Engineer: How does the starting nanobody sit on its target, small ribosomal subunit protein uS8 from Flavobacterium psychrophilum?

Target: MYTDPIADYLTRVRNAAKANHKVVEIPASNMKKEITKILFDQGYILSYKFEDNAVQGSIKIALKYDKVTKESVIRDIQRISKPGLRKYSGSSTIPRILNGLGIAIVSTSKGLMTGKLAKQLNVGGEVICYVY

Starting nanobody: QVQLVESGGGLVQPGGSLRLSCAASGFTFSKSLMSWVRQAPGEGFEWVSSIIPGGYTKDGDSAKGRFTTSRDDAKNTLYLQMSNLQPEDTGVYYCATLAPLDDRYAGLSWGQGTQVTVSS

Folding the sequences together gives this model.
Amino acid sequence: MYTDPIADYLTRVRNAAKANHKVVEIPASNMKKEITKILFDQGYILSYKFEDNAVQGSIKIALKYDKVTKESVIRDIQRISKPGLRKYSGSSTIPRILNGLGIAIVSTSKGLMTGKLAKQLNVGGEVICYVY
Amino acid sequence: QVQLVESGGGLVQPGGSLRLSCAASGFTFSKSLMSWVRQAPGEGFEWVSSIIPGGYTKDGDSAKGRFTTSRDDAKNTLYLQMSNLQPEDTGVYYCATLAPLDDRYAGLSWGQGTQVTVSS
């Protein structure tokens, strides 16, 4: 196991936003598609398109920038490693600690959703990434 | 190596004030979102506030109107000014951040905490 496709997805989005690219294209997968839908629903990207051409299909993401400052709406987006931190490492704690700014995307038995929705539905899960 | 060290806690009477500090090192503080969280005895963690680069803050319900969060990027220090403290504010206060573990991953880092006790 030498790759993390989700970490690759998030790095490509982060790098494209830092470079002020209008569009980023990433090889598709079901989990990447679900993350993309959440980013759109939460207002972090302008639009997206899923293309089923070629071998694996692709995701095209139109990145969103502030019209006045020209800065990316995505300030940061981070792949969350399972914590090795001794103080605390529960998946429910990360959404509580970071609940003020941005969103956590959580993998649950009912699918990927925001940490806020996971709490509302009373489902547990693993934090996949955080964006703000 | 990421380090967060909280200080400034202590015993104070109801209505009193305290200023907490969090000294940070081992990451680019000026580019990081920072948060204050607290834990009362026997309870879970409660988010107190967050601050991003540039100084924009968001406060939790327990902090609104009483606590002010600020940062000094030149000193790599996060502050929490608390006023009108009440016994229910008693607990251990931590600063926290998502810090890079490597070029692809981040993890939650936080300090040992500082005790705040509000008691007659």

Analyst: Its CDR3 reaches from target Asp4 and Ala7 across Gln78 to Ser81, while CDR1, CDR2 and the framework meet target Ile97, Leu101 and Tyr132. Numbering is sequential along each chain, not by an antibody scheme. Every structure here is modelled, and every binding outcome is predicted from that model rather than measured.

Engineer: With that as the template, what about phenylalanine in place of Tyr56 and serine in place of Asp103?

Analyst: Binder Tyr56 rests on target Leu101, and binder Asp103 grazes target Arg14. Predicted affinity is far lower, so the template stays. No reliable pose emerges to show whether the lost hydroxyl or the lost charge matters.

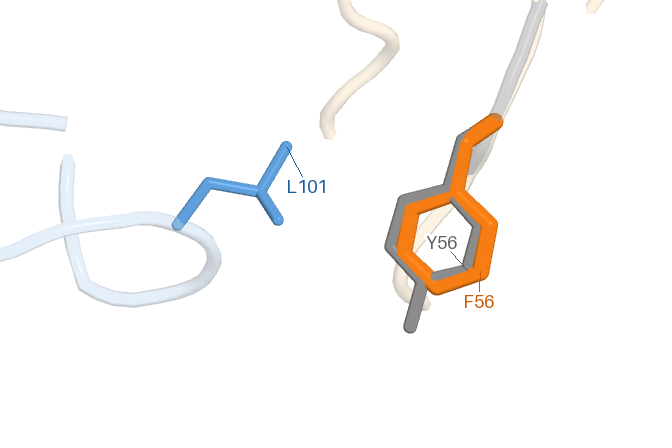
Phenylalanine (orange) in place of Tyr56 (gray), overlaid on the template's pose, with target Leu101 in blue. Throughout, dashed lines are the polar contacts of just the one model drawn; a bond that most other predictions lack is treated as absent in the text.

Engineer: And glutamine in place of Arg104, with phenylalanine in place of Tyr105?

Analyst: In CDR3, Arg104 touches target Ala7, while Tyr105 hydrogen-bonds to target Asp4 and contacts Ala7, Arg79 and Ser81. This mutant outperforms in silico and becomes the template. Gln104 keeps target Ala7, adds Thr3 and hydrogen-bonds to the Asp4 backbone. Phe105 loses the tyrosine's hydrogen bond and Ala7 contact but gains target Ile80. The pair may divide the work, one supplying a polar bond and the other nonpolar packing.

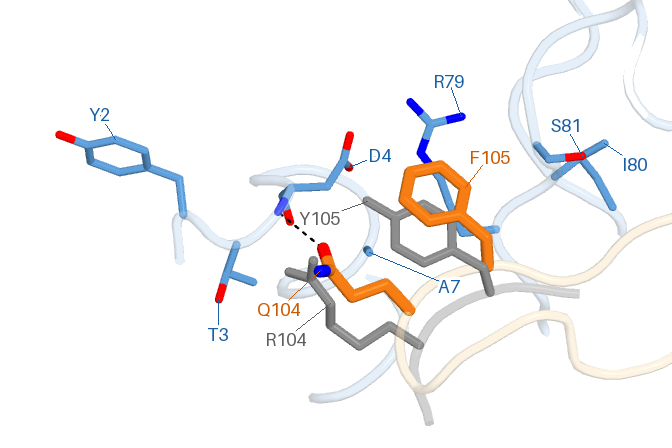
Glutamine in place of Arg104 and phenylalanine in place of Tyr105, with target Thr3, Asp4, Ala7 and Arg79 to Ser81.

Engineer: What about phenylalanine in place of both Lys58 and Leu98, and glutamine in place of Leu101, all on the binder?

Analyst: Lys58 hydrogen-bonds to the backbone of target Gly100 and touches target Leu101, near the like charge of target Lys116. Binder Leu98 nestles against target Ile80, Leu98 and Tyr130, and binder Leu101 meets target Arg86. The mutant is predicted to impair binding greatly and cannot be placed with confidence. A ring at 98 may crowd its neighbours, though the other replacements could be responsible.

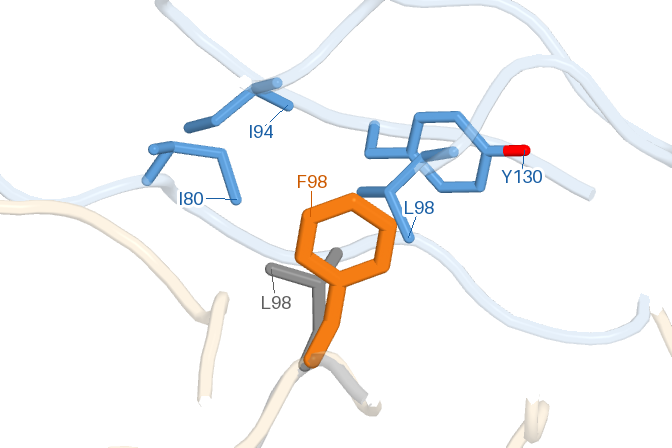
Phenylalanine in place of binder Leu98, overlaid on the template's pose, with target Ile80, Ile94, Leu98 and Tyr130.

Engineer: Methionine in place of Ser32, and alanine in place of Ser109?

Analyst: Ser32 in CDR1 brushes target Tyr132, and Ser109 in CDR3 has no stable contact. The mutant underperforms badly in silico, with no dependable pose. Such sparse contacts do not explain the loss.

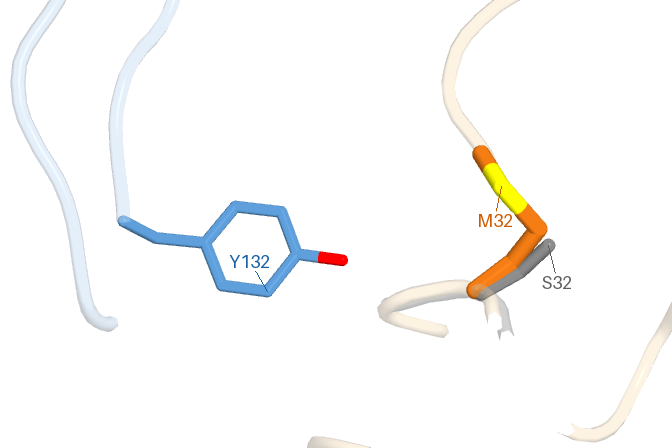
Methionine in place of Ser32, overlaid on the template's pose, with target Tyr132.

Engineer: How about valine in place of Leu33, alanine in place of Ser35 and threonine in place of Phe105?

Analyst: In CDR1, Leu33 lies against target Leu101 and Tyr132, with a backbone hydrogen bond to the latter, and Ser35 skims target Ile97 and Leu98. Phe105 covers target Asp4 and Arg79 to Ser81. Predicted affinity is much lower, and the pose is unresolved. Shrinking the side chains at 33 and 105 plausibly removes packing from two patches at once.

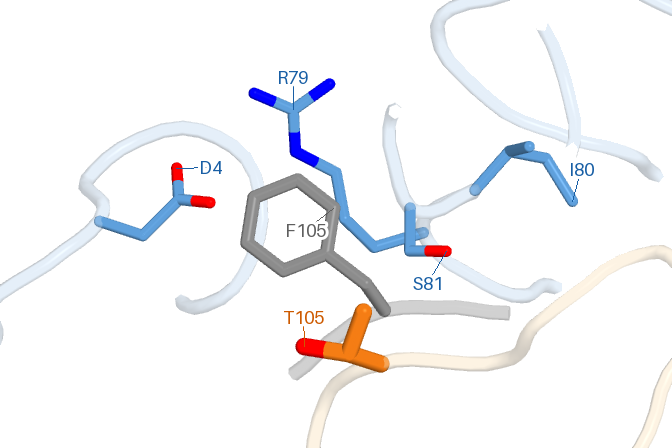
Threonine in place of Phe105, with target Asp4, Arg79, Ile80 and Ser81.

Engineer: Aspartate in place of Ser35, glutamate in place of Pro53 and valine in place of binder Leu101?

Analyst: Ser35 lightly touches target Ile97 and Leu98, Pro53 in CDR2 grazes target Tyr132, and binder Leu101 leans on target Arg86. These replacements are predicted to impair binding severely, leaving no trustworthy pose. One possible cost is burying aspartate's charge beside nonpolar side chains.

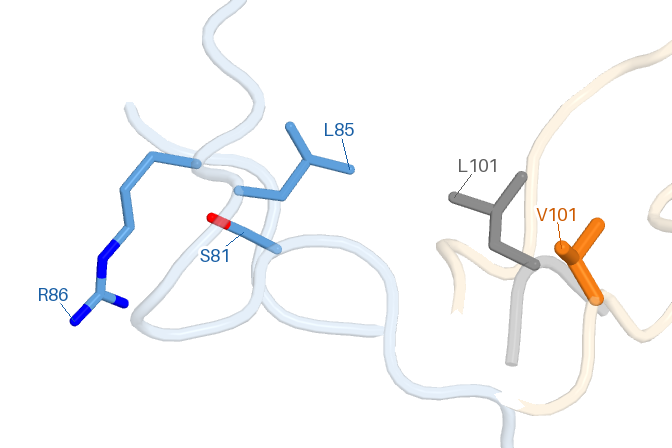
Valine in place of binder Leu101, with target Ser81, Leu85 and Arg86.

Engineer: What happens with tyrosine in place of Phe105 and proline in place of Ser109?

Analyst: Phe105 sits on target Asp4 and Arg79 to Ser81, while Ser109 makes no lasting contact. The mutant underperforms by a wide margin in silico, and its placement is uncertain. Tyrosine fits at 105 in the starting design, so proline restricting the CDR3 backbone is a reasonable suspect, though its effect is not isolated.

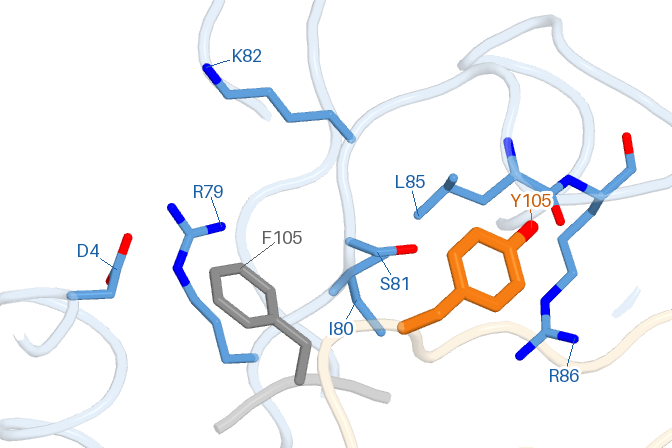
Tyrosine in place of Phe105, overlaid on the template's pose, with target Asp4 and Arg79 to Lys82.

Engineer: Proline in place of Lys31, leucine in place of Ile51 and glycine in place of Leu108?

Analyst: Lys31 and Ile51 only brush target Tyr132 and Leu101, respectively, whereas Leu108 in CDR3 presses on target Ile97. Predicted affinity is far lower, with no settled pose. Glycine removes a hydrophobic side chain and may loosen CDR3, while proline could distort CDR1.

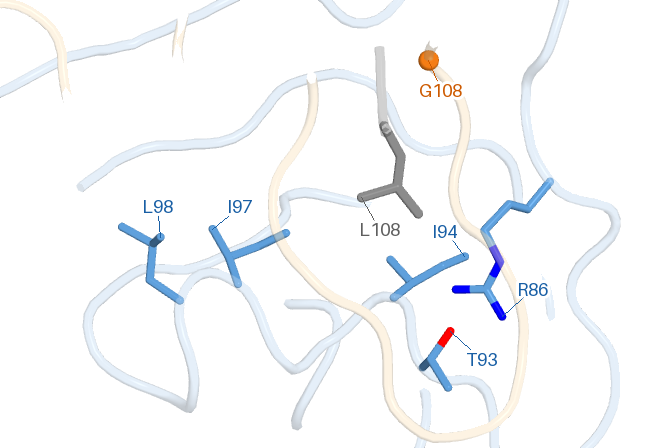
Glycine in place of Leu108, with target Thr93, Ile94, Ile97 and Leu98.

Engineer: And asparagine in place of Tyr56, phenylalanine in place of binder Leu101 and tyrosine in place of Leu108?

Analyst: In that order, the old residues contact target Leu101, Arg86 and Ile97. The mutant is predicted to impair binding sharply, and no convincing arrangement appears. Rigid rings may fit poorly where the leucines sit, or asparagine may offer too little nonpolar surface.

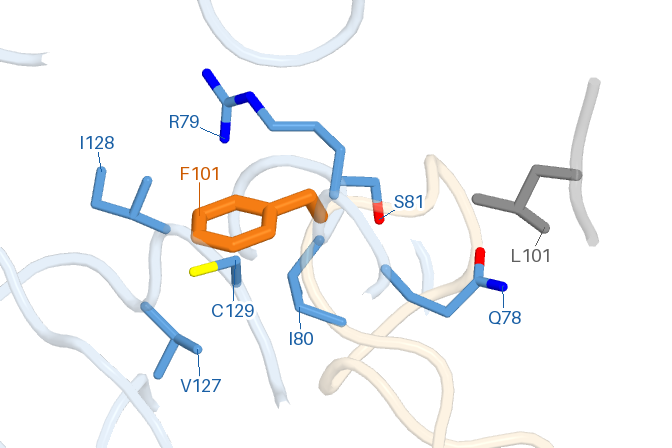
Phenylalanine in place of binder Leu101, overlaid on the template's pose, with target Gln78 to Ser81.

Engineer: What about proline in place of Leu33, glutamine in place of binder Leu98 and phenylalanine in place of binder Leu101?

Analyst: In the order of testing, this mutant comes just before the one with asparagine at 56, and shares its template. Leu33 contacts target Leu101 and Tyr132, binder Leu98 meets target Ile80, Leu98 and Tyr130, and binder Leu101 touches target Arg86. Predicted affinity is much lower, without a reliable pose. Proline may disturb the backbone at 33, and glutamine puts a polar group into a largely hydrophobic patch. Both mutants carry phenylalanine at 101, but neither isolates it, nor the tyrosine at 108.

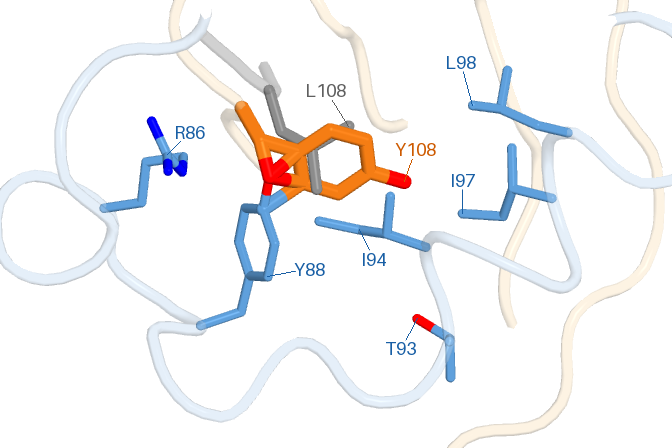
Tyrosine in place of Leu108, with target Arg86, Tyr88, Ile94 and Ile97.

Engineer: Methionine in place of Pro53, with glutamate in place of Ser109?

Analyst: Pro53 just reaches target Tyr132, and Ser109 has no regular partner. The mutant underperforms in silico. Neither new side chain holds a target contact. Elsewhere, binder Gln104 loses target Thr3 and its hydrogen bond to Asp4, and binder Phe105 loses target Ile80, so the cost appears to be indirect.

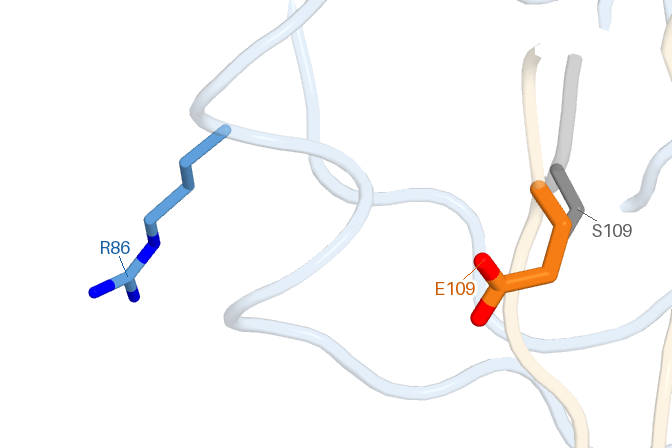
Glutamate in place of Ser109, with target Arg86.

Engineer: Arginine in place of Ile51, and tyrosine in place of Ala96?

Analyst: Ile51 grazes target Leu101, and Ala96 grazes target Ile97. Predicted affinity is lower. Tyr96 reaches target Ile97 and Leu98, but the pose shifts. Binder Phe45 takes over from Val37 on target Ile97, binder Tyr56 moves from target Leu101 to Arg75, and binder Leu98 trades target Leu98 for Gln78. The added bulk seems to buy local contact at the expense of overall fit.

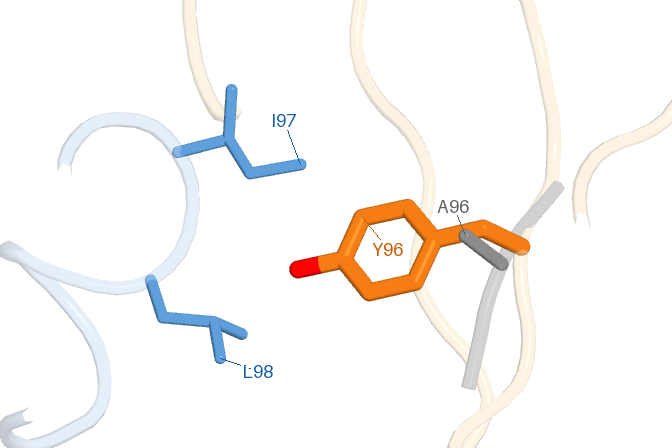
Tyrosine in place of Ala96, with target Ile97 and Leu98.

Engineer: How about asparagine in place of Ser32, phenylalanine in place of Leu33 and serine in place of Gly107?

Analyst: The template still carries only the replacements at 104 and 105. Its Ser32 and Gly107 skim target Tyr132 and Ser81, respectively, and Leu33 rests on target Leu101 and Tyr132. This mutant is predicted to improve binding greatly and becomes the template. Phe33 lacks the earlier backbone hydrogen bond but spans target Leu98, Leu101, Tyr130 and Tyr132. Binder Phe45 gains target Ile97, and binder Lys58 hydrogen-bonds to the backbone of target Leu101, which binder Tyr56 no longer touches. Asn32 and Ser107 make no steady contact, so the ring filling a leucine and tyrosine patch is a likely explanation, though the gain belongs to all three together.

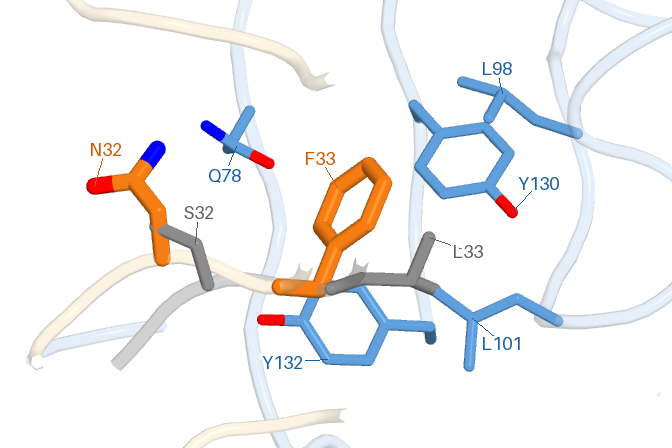
Phenylalanine in place of Leu33 and asparagine in place of Ser32, with target Leu98, Leu101, Tyr130 and Tyr132.

Engineer: Threonine in place of Phe105, and histidine in place of Leu108?

Analyst: Phe105 covers target Asp4 and Arg79 to Ser81, and Leu108 now touches target Ile94 and Ile97. The mutant underperforms heavily in silico and has no clear pose. Both replacements make hydrophobic side chains more polar, which probably weakens packing.

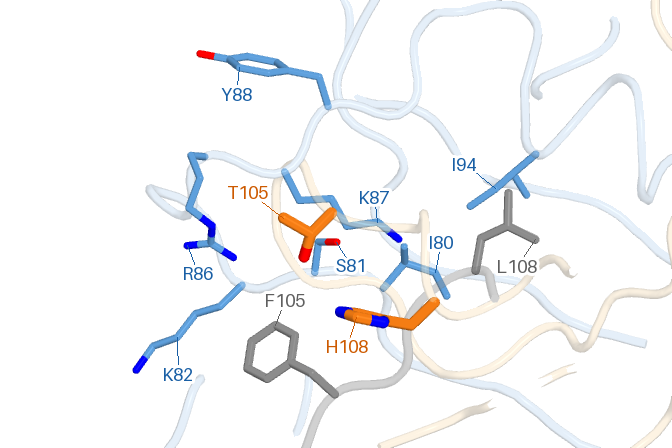
Histidine in place of Leu108 and threonine in place of Phe105, overlaid on the template's pose, with target Ile80, Ser81, Tyr88 and Ile94.

Engineer: And isoleucine in place of binder Leu98, with methionine in place of Phe105?

Analyst: Binder Leu98 contacts target Gln78, Ile80, Leu98 and Tyr130, while Phe105 lies on target Asp4 and Arg79 to Ser81. Predicted affinity is lower, so the template stays. Ile98 loses target Leu98, and Met105 loses target Ile80. Both remain hydrophobic, which suggests that shape matters too.

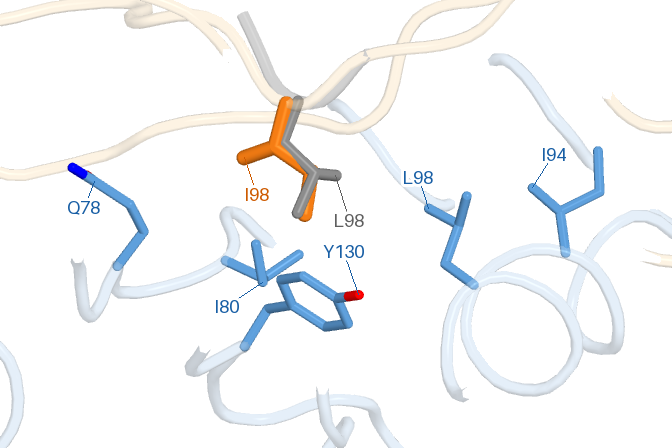
Isoleucine in place of binder Leu98, with target Gln78, Ile80, Leu98 and Tyr130.

Engineer: Which design is best overall?

Analyst: The one carrying Asn32, Phe33, Gln104, Phe105 and Ser107. Its predicted affinity is far higher than the starting design's, with moderate confidence in the modelled interface.

Final nanobody: QVQLVESGGGLVQPGGSLRLSCAASGFTFSKNFMSWVRQAPGEGFEWVSSIIPGGYTKDGDSAKGRFTTSRDDAKNTLYLQMSNLQPEDTGVYYCATLAPLDDQFASLSWGQGTQVTVSS

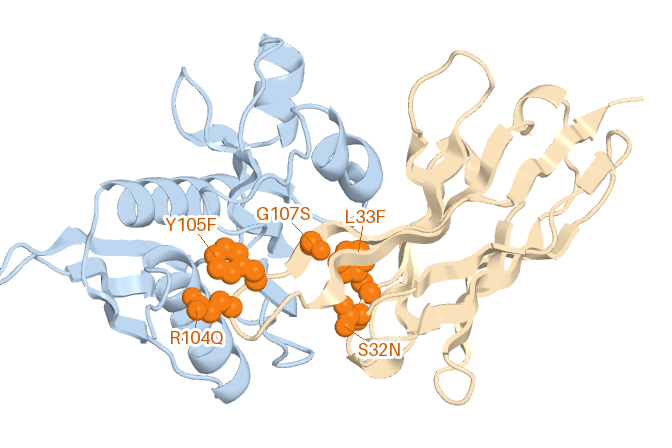
The whole final complex, with the target pale blue, the binder pale orange and side chains that differ from the start as orange spheres.

Engineer: What does this target want from a binder?

Analyst: The predictions favor well-fitted hydrophobic packing: phenylalanine at binder 33 against target Leu98, Leu101, Tyr130 and Tyr132, leucine at binder 98 beside target Ile80, and leucine at binder 108 on target Ile94 and Ile97. Framework Val37, Phe45, Trp47 and Trp110 also gather around that Ile97. They favor phenylalanine at binder 105 over target Arg79 to Ser81, with hydrogen bonds to the target backbone from binder Lys58, Gln104 and the main chain of Ala106.

They disfavor mutants with valine or proline at 33, nonaromatic residues at 105, departures from leucine at 98, 101 or 108, or bulk at 51 and 96 that shifts the pose. Every mutant altering binder Ser109 also underperforms in silico, despite its lack of contacts. Because the replacements come in groups, each single-position preference remains an inference.